Side-chain swaps in a nanobody against an MpsC domain protein

The surface this nanobody covers is largely helical, with a patch of aromatic and aliphatic side chains bordered by lysines and a short, partly polar loop. It belongs to the Na+-translocating membrane potential-generating system MpsC domain-containing protein of Candidatus Epulonipiscium sp., and the sequence used may be just one domain.

Target: MKQNKEKLSKIIDEILTYLFSIGATDISVRVQEKEKEFIVHIQSDFALGHEKKIKQMSKFLNVPRQRDMEEYYWNLTGTSHVGKELFVVGIMIDRVEISTEGQQLEIYLYRQK

Starting nanobody: QVQLQESGGGLVQAGGSLRLSCAGSGRTSDILNMAWFRQAPGKEREFVSSILWSDGSTVYRDSVKGRFTIARDNAANAVYLQMNSLKPEDTAVYYCAATLEGERRMYWGQGTQVTVSS

This is the structural model for those sequences.
Amino acid sequence: MKQNKEKLSKIIDEILTYLFSIGATDISVRVQEKEKEFIVHIQSDFALGHEKKIKQMSKFLNVPRQRDMEEYYWNLTGTSHVGKELFVVGIMIDRVEISTEGQQLEIYLYRQK
Amino acid sequence: QVQLQESGGGLVQAGGSLRLSCAGSGRTSDILNMAWFRQAPGKEREFVSSILWSDGSTVYRDSVKGRFTIARDNAANAVYLQMNSLKPEDTAVYYCAATLEGERRMYWGQGTQVTVSS
């Protein structure tokens, strides 16, 4: 798919938007292209009191990848419904891992080509 | 944790209309999206339309745009698929599907047959 990198950029954009909504001030993003997949590694802080929003993020992202639906949704820009727009990200990725330690958050996203 | 029940299928002549319904029961508060898929004999199941629970936004397979409309019932955990200007190539078993937050499986109904005769 020629649009894989554009889709990946939109995935990252939605994640960054969500992280800013929970008070992130220091975010690093690493993108690796492997032979059969992309791996996105995000590290971030977050403000106190947003632990429920991190659980919500995990729930929205942990849905089955839907290759058909992503073709119709991926071009959408999320502007107003923080949280639920992560469902669109969730159907575009194969796997997500989220962990926290203190006020630090670590995310791995996996997307097969 | 969610059960889906389709209804409204049947036999109709080309150019006609049908309205499919899908009612959800069980753990419906976690629904993120409901969708329609279809499968013709000997073919792979294909996406038809979906609606997001958060804002009601809809998407359609290109071949049904302008002819099919997906909508949800405000008072129920249900979706409808209004199918107008039906063509013989729309003949298929139509399946309702739901995706729930935090679950890595889709929930499927049993399917309802739509047959469009020329």
């Amino acid at each position: 798919m020629k649009q894989n990198k554009e889709k990946l950029s939109k995935i990252i954009d939605e994640i960054l938007t969500y992280l800013f909504s929970i008070g992130a001030t220091d975010i690093s993003v690493r993108v690796q292209e492997k032979e059969k997949e992309f791996i996105v590694h995000i590290q971030s802080d977050f403000a106190l009191g947003h632990e429920k929003k991190i659980k919500q993020m995990s729930k929205f992202l942990n849905v089955p990848r839907q290759r058909d639906m992503e073709e119709y949704y991926w071009n959408l820009t999320g502007t107003s419904h923080v949280g639920k727009e992560l469902f669109v990200v969730g159907i575009m990725i194969d796997r997500v891992e989220i962990s926290t330690e203190g006020q630090q958050l670590e995310i791995y996203l996996y997307r097969q080509k | 944790q969610v059960q889906l029940q389709e209804s409204g299928g049947g036999l109709v002549q080309a150019g006609g209309s049908l309205r499919l319904s899908c009612a959800g029961s069980g753990r419906t508060s976690d629904i993120l999206n409901m969708a329609w898929f279809r499968q013709a004999p000997g073919k792979e199941r294909e996406f038809v339309s979906s609606i997001l629970w958060s804002d009601g936004s809809t998407v359609y397979r290109d071949s049904v745009k302008g002819r099919f409309t997906i909508a949800r019932d405000n008072a129920a955990n249900a979706v409808y698929l209004q199918m107008n200007s039906l063509k013989p190539e729309d003949t298929a078993v139509y399946y309702c599907a739901a995706t729930l937050e935090g679950e890595r499986r889709m929930y499927w109904g049993q399917g309802t047959q739509v047959t469009v005769s020329s």

All structures and binding effects here come from computer modelling, and none has been measured. Numbering runs sequentially along each chain, without an antibody scheme. Each candidate is built from, and compared with, the best design so far, called the parent.

The first candidate is Leu100→Phe in CDR3, where the leucine only grazes target Val63. It scores below the parent. Phenylalanine makes the same marginal contact, so the extra bulk appears to buy nothing, though the contacts don't explain the drop.

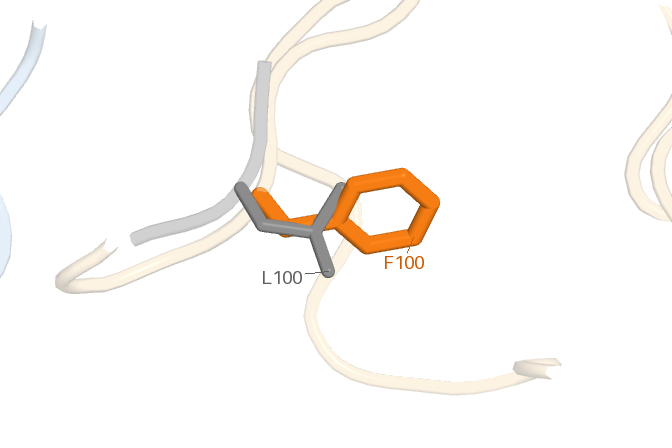
Leu100→Phe, with the old side chain gray and the new one orange; target residues are blue in these close-ups, but none is near enough to draw here. These views use one predicted model apiece and draw its polar contacts as dashes; the description keeps to bonds found in a majority of the models.

Next is Val59→Asn in CDR2. The valine rests against target Tyr72 and Tyr73. The predicted effect is strongly negative, and no reliable binding pose emerges. A polar amide is probably a poor substitute for a compact hydrocarbon against two aromatic rings.

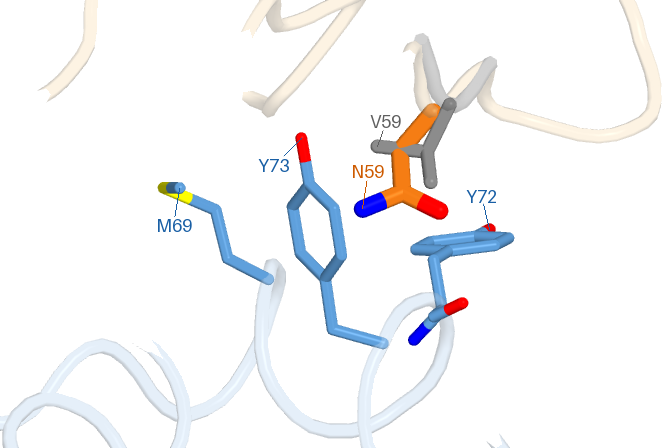
Val59→Asn overlaid on the parent's pose, with target Met69, Tyr72 and Tyr73.

Glu103→Arg reverses a charge in CDR3, at a residue whose backbone hydrogen-bonds to the backbone of target Asn62. The candidate comes out far behind in the prediction, with no dependable pose. Arginine could in principle make the same bond, so that contact doesn't explain the loss. One possibility is that a third consecutive arginine, beside the binder's Arg104 and Arg105, unsettles the loop.

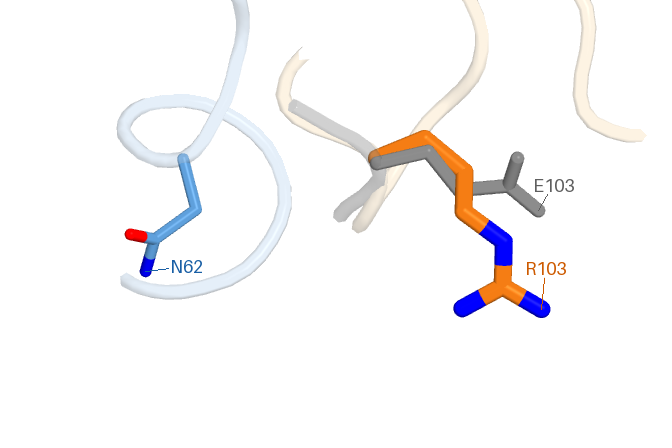
Glu103→Arg placed on the parent's pose, beside target Asn62.

One position earlier, Gly102→Asn adds a side chain where the glycine makes a backbone-to-backbone hydrogen bond with target Lys59. This is expected to help. Asparagine keeps that bond and adds one to target Asn62, while the binder's Arg104 gains contact with target Arg95. An amide can both donate and accept hydrogen bonds, which likely suits this polar edge. The candidate becomes the parent.

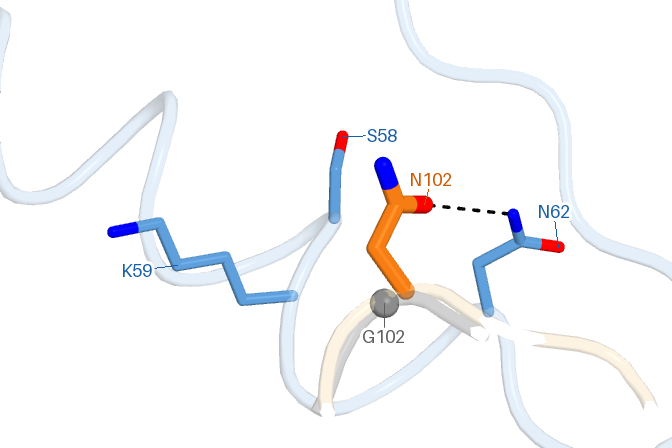
Gly102→Asn with target Ser58, Lys59 and Asn62.

Ser50→Gly removes a small CDR2 side chain that, in the current parent, just brushes target Met69. It scores far below the parent, and the model cannot place it with confidence. So faint a contact doesn't account for that. In this setting the serine may be supporting the shape of CDR2.

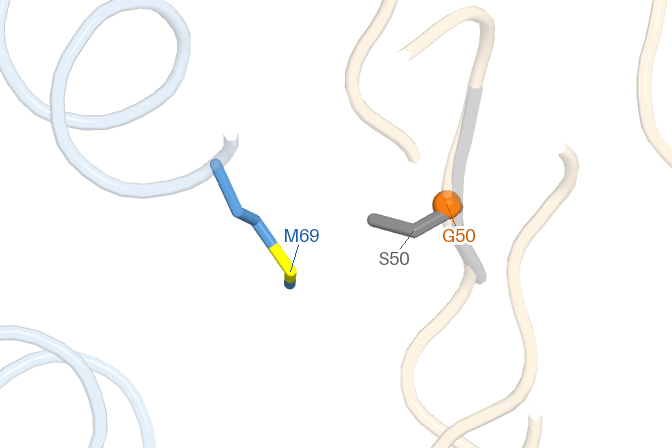
Ser50→Gly superimposed on the parent's pose, near target Met69.

Leu32→Trp + Leu52→Phe enlarges two hydrophobic residues. Leu32 in CDR1 lies against target Phe60 and Phe87, and Leu52 in CDR2 against target Tyr73 and Phe87. The pair is expected to hurt badly and yields no trustworthy pose. Crowding around target Phe87 is plausible, but either swap could be responsible.

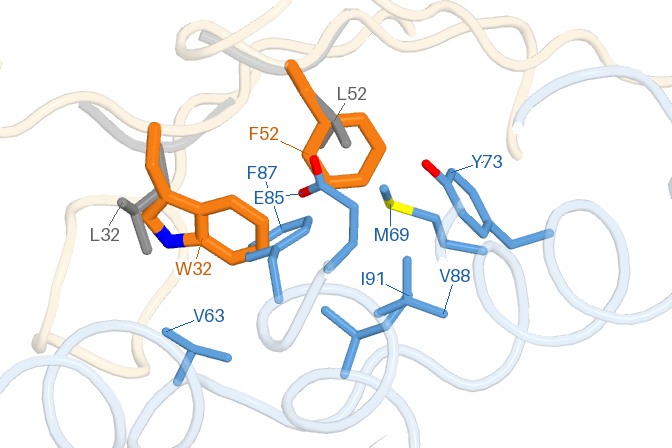
Leu32→Trp + Leu52→Phe on the parent's pose, with target residues including Met69, Tyr73, Phe87 and Val88.

Leu32→Arg + Ser50→Lys puts positive charges in place of the leucine on target Phe60 and Phe87 and the serine that skims target Met69. The predicted effect is heavily negative, again without a credible pose. Burying long, charged side chains against a greasy surface is probably costly, although their separate effects are unknown.

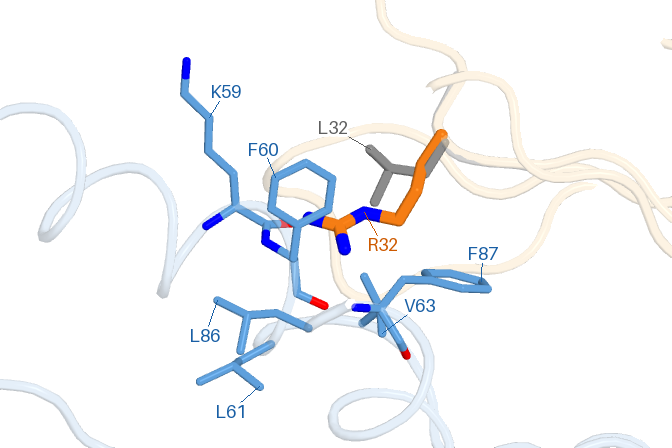
Leu32→Arg laid onto the parent's pose, with target residues including Lys59, Phe60, Val63 and Phe87.

Leu52→Ile changes only the branching of the side chain that meets target Tyr73 and Phe87. It comes out ahead in the prediction. Isoleucine keeps both contacts and also reaches target Lys84. Elsewhere, the binder's Arg104 trades its contact with target Arg95 for a hydrogen bond to the backbone of target Val63. The likely explanation is a better fit at the same size and hydrophobicity. The parent now carries Asn102 and Ile52.

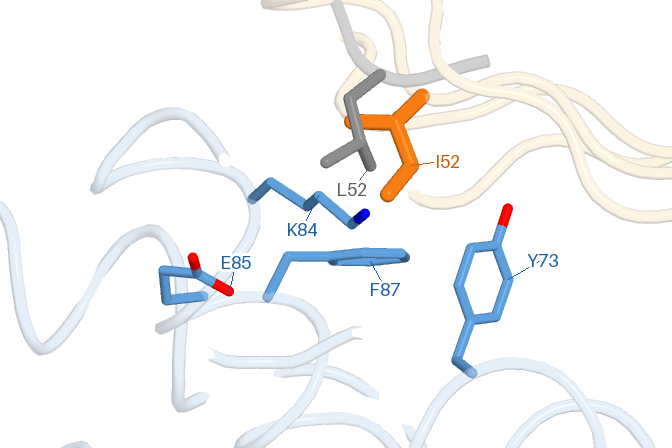
Leu52→Ile among target Tyr73, Lys84, Glu85 and Phe87.

Glu103→Tyr + Arg104→Tyr places two rings in CDR3. Glu103 has its backbone bond to target Asn62, while Arg104 lies against Asn62 and hydrogen-bonds to it and to the backbones of target Val63 and Asp94. The candidate scores far below the parent and has no convincing pose. Tyrosine is unlikely to reproduce arginine's spread of hydrogen bonds, but the swap at 103 may contribute too.

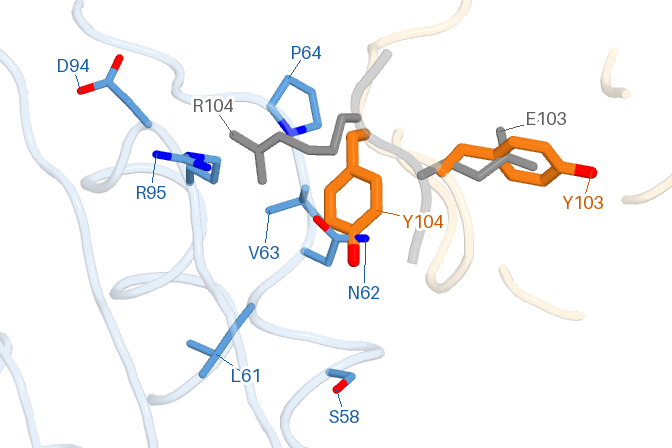
Glu103→Tyr + Arg104→Tyr overlaid on the parent's pose, with target residues including Asn62, Val63, Asp94 and Arg95.

Ser54→Asp alters a CDR2 residue in only glancing contact with target Gly83 and Lys84. The predicted effect is about neutral. The aspartate finds no stable partner despite the nearby lysine, and a salt bridge appears elsewhere, between binder Glu101 and target Lys59. One weakly engaged side chain seems to have replaced another, and the parent stays.

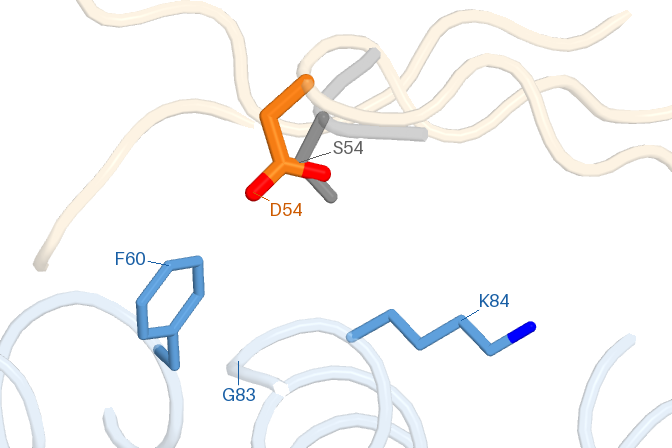
Ser54→Asp near target Phe60, Gly83 and Lys84.

Ser54→Asn + Val59→Leu changes that same serine along with the valine on target Tyr72 and Tyr73. This one comes out far behind in the prediction. Asn54 makes no lasting contact, and Leu59 still meets both tyrosines. Binder Ser57 gains contact with target Lys84 and the Glu101 salt bridge appears again, but binder Ser50 loses its packing against target Tyr73, as does Asp55 against target His81. The longer leucine may be shifting CDR2, though neither swap is tested alone.

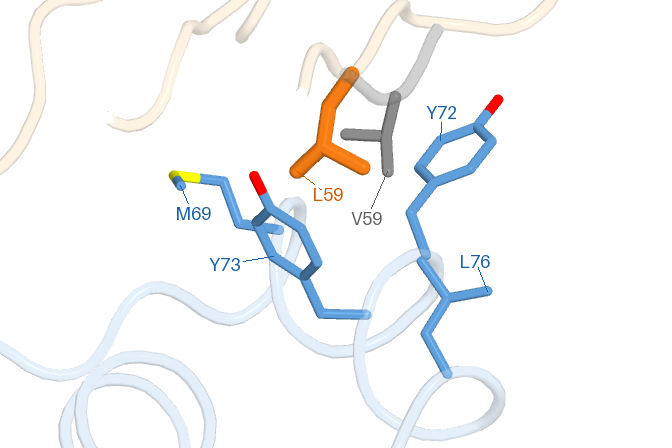
Val59→Leu with target Met69, Tyr72, Tyr73 and Leu76.

Asn102→Thr replaces the residue that bonds to the backbone of target Lys59 and to target Asn62. It is expected to hurt severely, and the pose becomes unreliable. Threonine is shorter and branches next to the backbone, so it may both miss Asn62 and resist a loop conformation that asparagine and glycine adopt easily.

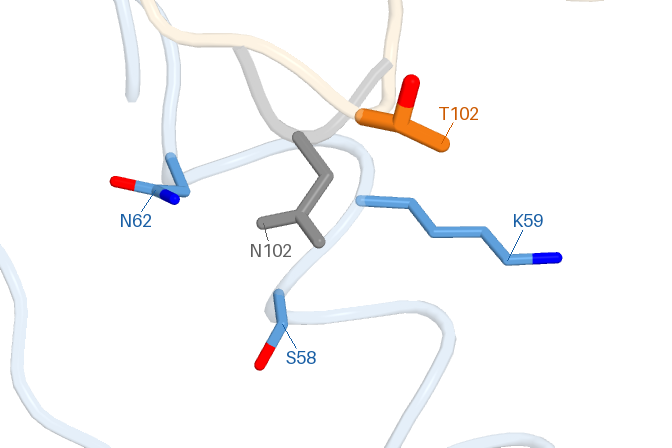
Asn102→Thr set on the parent's pose, with target Ser58, Lys59 and Asn62.

Asn102→Gly returns the same residue, with its bonds to target Lys59 and Asn62, to its starting identity. The candidate scores below the parent. The backbone bond to Lys59 survives, but the bond to Asn62 goes, as does binder Asp55's contact with target His81. This supports the idea that the amide itself is useful, so Asn102 stays.

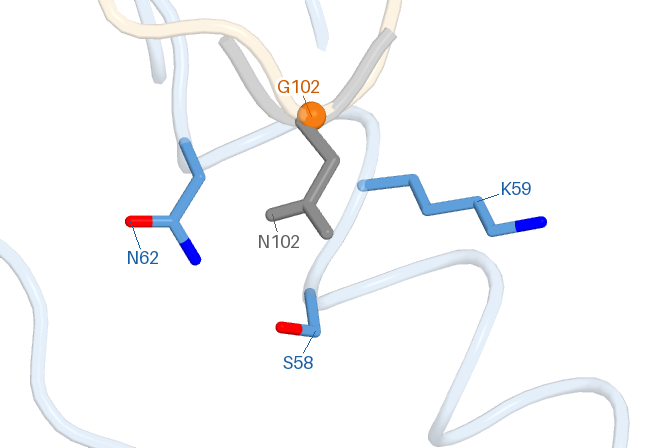
Asn102→Gly beside target Ser58, Lys59 and Asn62.

Ser50→Gly + Ser54→Ile replaces two CDR2 serines. In this parent, Ser50 both touches and hydrogen-bonds to target Tyr73, while Ser54 hardly reaches target Gly83 and Lys84. The predicted effect is positive. Ile54 settles against target Phe60, His81 and Gly83. Gly50 keeps only slight contact with Tyr73, but binder Asn33 now lies against that tyrosine and hydrogen-bonds to it, and framework Phe47 gains a backbone hydrogen bond to target Asp68.

Isoleucine plausibly covers surface that serine left bare, while glycine may let Tyr73 engage Asn33. Still, Ser50→Gly alone scored far below an earlier parent that had Leu52, so its effect seems to depend on its neighbors, and neither swap can claim the gain alone. Both are carried forward.

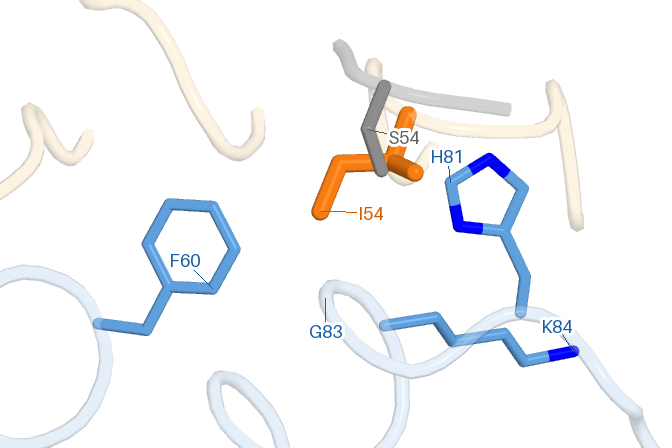
Ser54→Ile with target Phe60, His81, Gly83 and Lys84.

Arg105→Ser shortens a CDR3 residue that only skims target Pro64. It scores about level with the parent. Serine's contact is equally faint, suggesting that neither length nor charge matters much here. The swap is not kept.

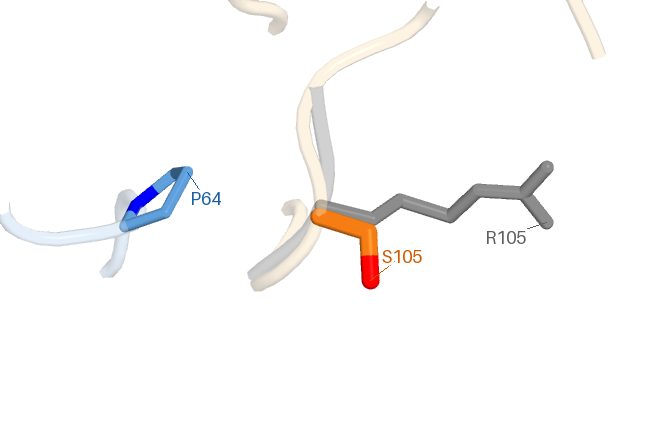
Arg105→Ser next to target Pro64.

Leu32→Tyr + Ile54→Met changes the leucine on target Phe60 and Phe87 and the isoleucine on target Phe60, His81 and Gly83. The candidate falls far behind in the prediction, with no secure pose. Tyrosine may be too bulky, or methionine too flexible. Every replacement of Leu32 has fared badly, but always alongside a second swap.

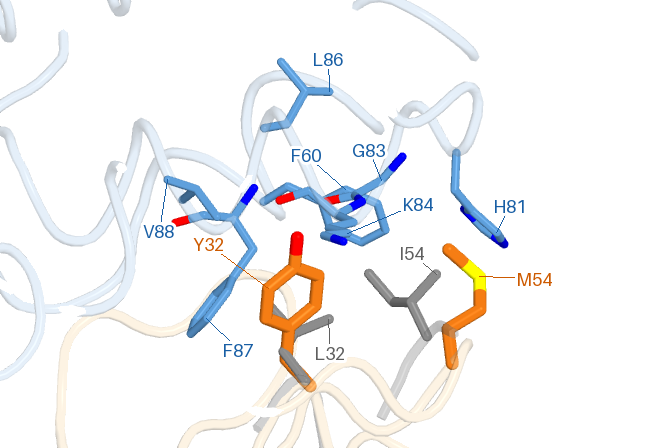
Leu32→Tyr + Ile54→Met on the parent's pose, with target residues including Phe60, His81, Gly83 and Phe87.

Glu103→His revisits the residue whose backbone pairs with target Asn62. It is expected to make little difference. Histidine preserves the backbone bond, so the negative charge looks dispensable, even though arginine was poorly tolerated in an earlier parent. Glu103 stays.

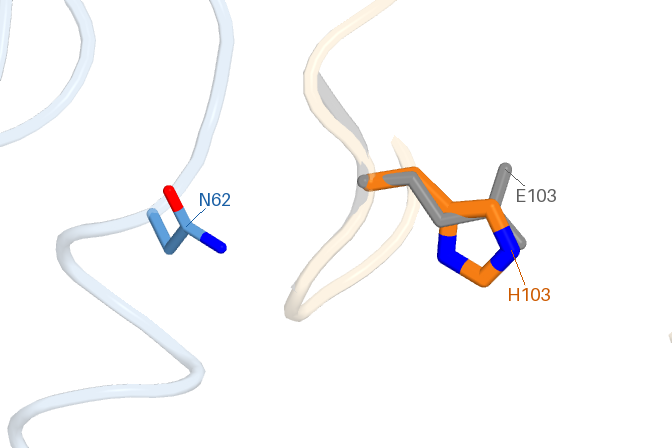
Glu103→His beside target Asn62.

The best design overall is therefore Ser50→Gly + Leu52→Ile + Ser54→Ile + Gly102→Asn. It comes out far ahead of the starting nanobody in the prediction, with a confidently modelled interface.

Final nanobody: QVQLQESGGGLVQAGGSLRLSCAGSGRTSDILNMAWFRQAPGKEREFVSGIIWIDGSTVYRDSVKGRFTIARDNAANAVYLQMNSLKPEDTAVYYCAATLENERRMYWGQGTQVTVSS

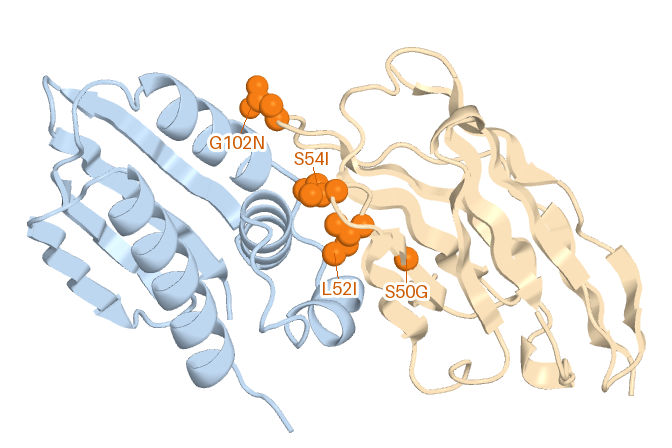
The final complex, with the target pale blue, the binder pale orange and the side chains that differ from the start as orange spheres.

Against this target, the predictions favor medium-sized, branched hydrophobic side chains on the aromatic patch. That means binder Leu32 on target Phe60 and Phe87, Ile52 on Tyr73, Lys84 and Phe87, and Val59 on Tyr72, Tyr73 and Leu76. Ile54, against target Phe60, His81 and Gly83, is favored together with Gly50. Framework Phe37 and Phe47 cover target Met69, binder Asn33 bonds to target Tyr73, and binder Asp55 forms a salt bridge with target Lys84, though these four are never varied.

Along the target's polar edge, the predictions favor hydrogen bonds: the backbones of binder residues 102 and 103 paired with target Lys59 and Asn62, an asparagine at 102, and probably an arginine at 104 reaching target Asn62, Val63 and Asp94. There is some freedom for histidine at binder position 103, serine at 105 and aspartate in place of serine at 54, with no predicted gain. The single swaps to avoid are asparagine at 59, phenylalanine at 100, threonine or glycine at 102, arginine at 103, and glycine at 50 without the neighboring isoleucines. Larger rings or positive charges pushed into the aromatic patch also look unfavorable, although that evidence comes only from paired swaps.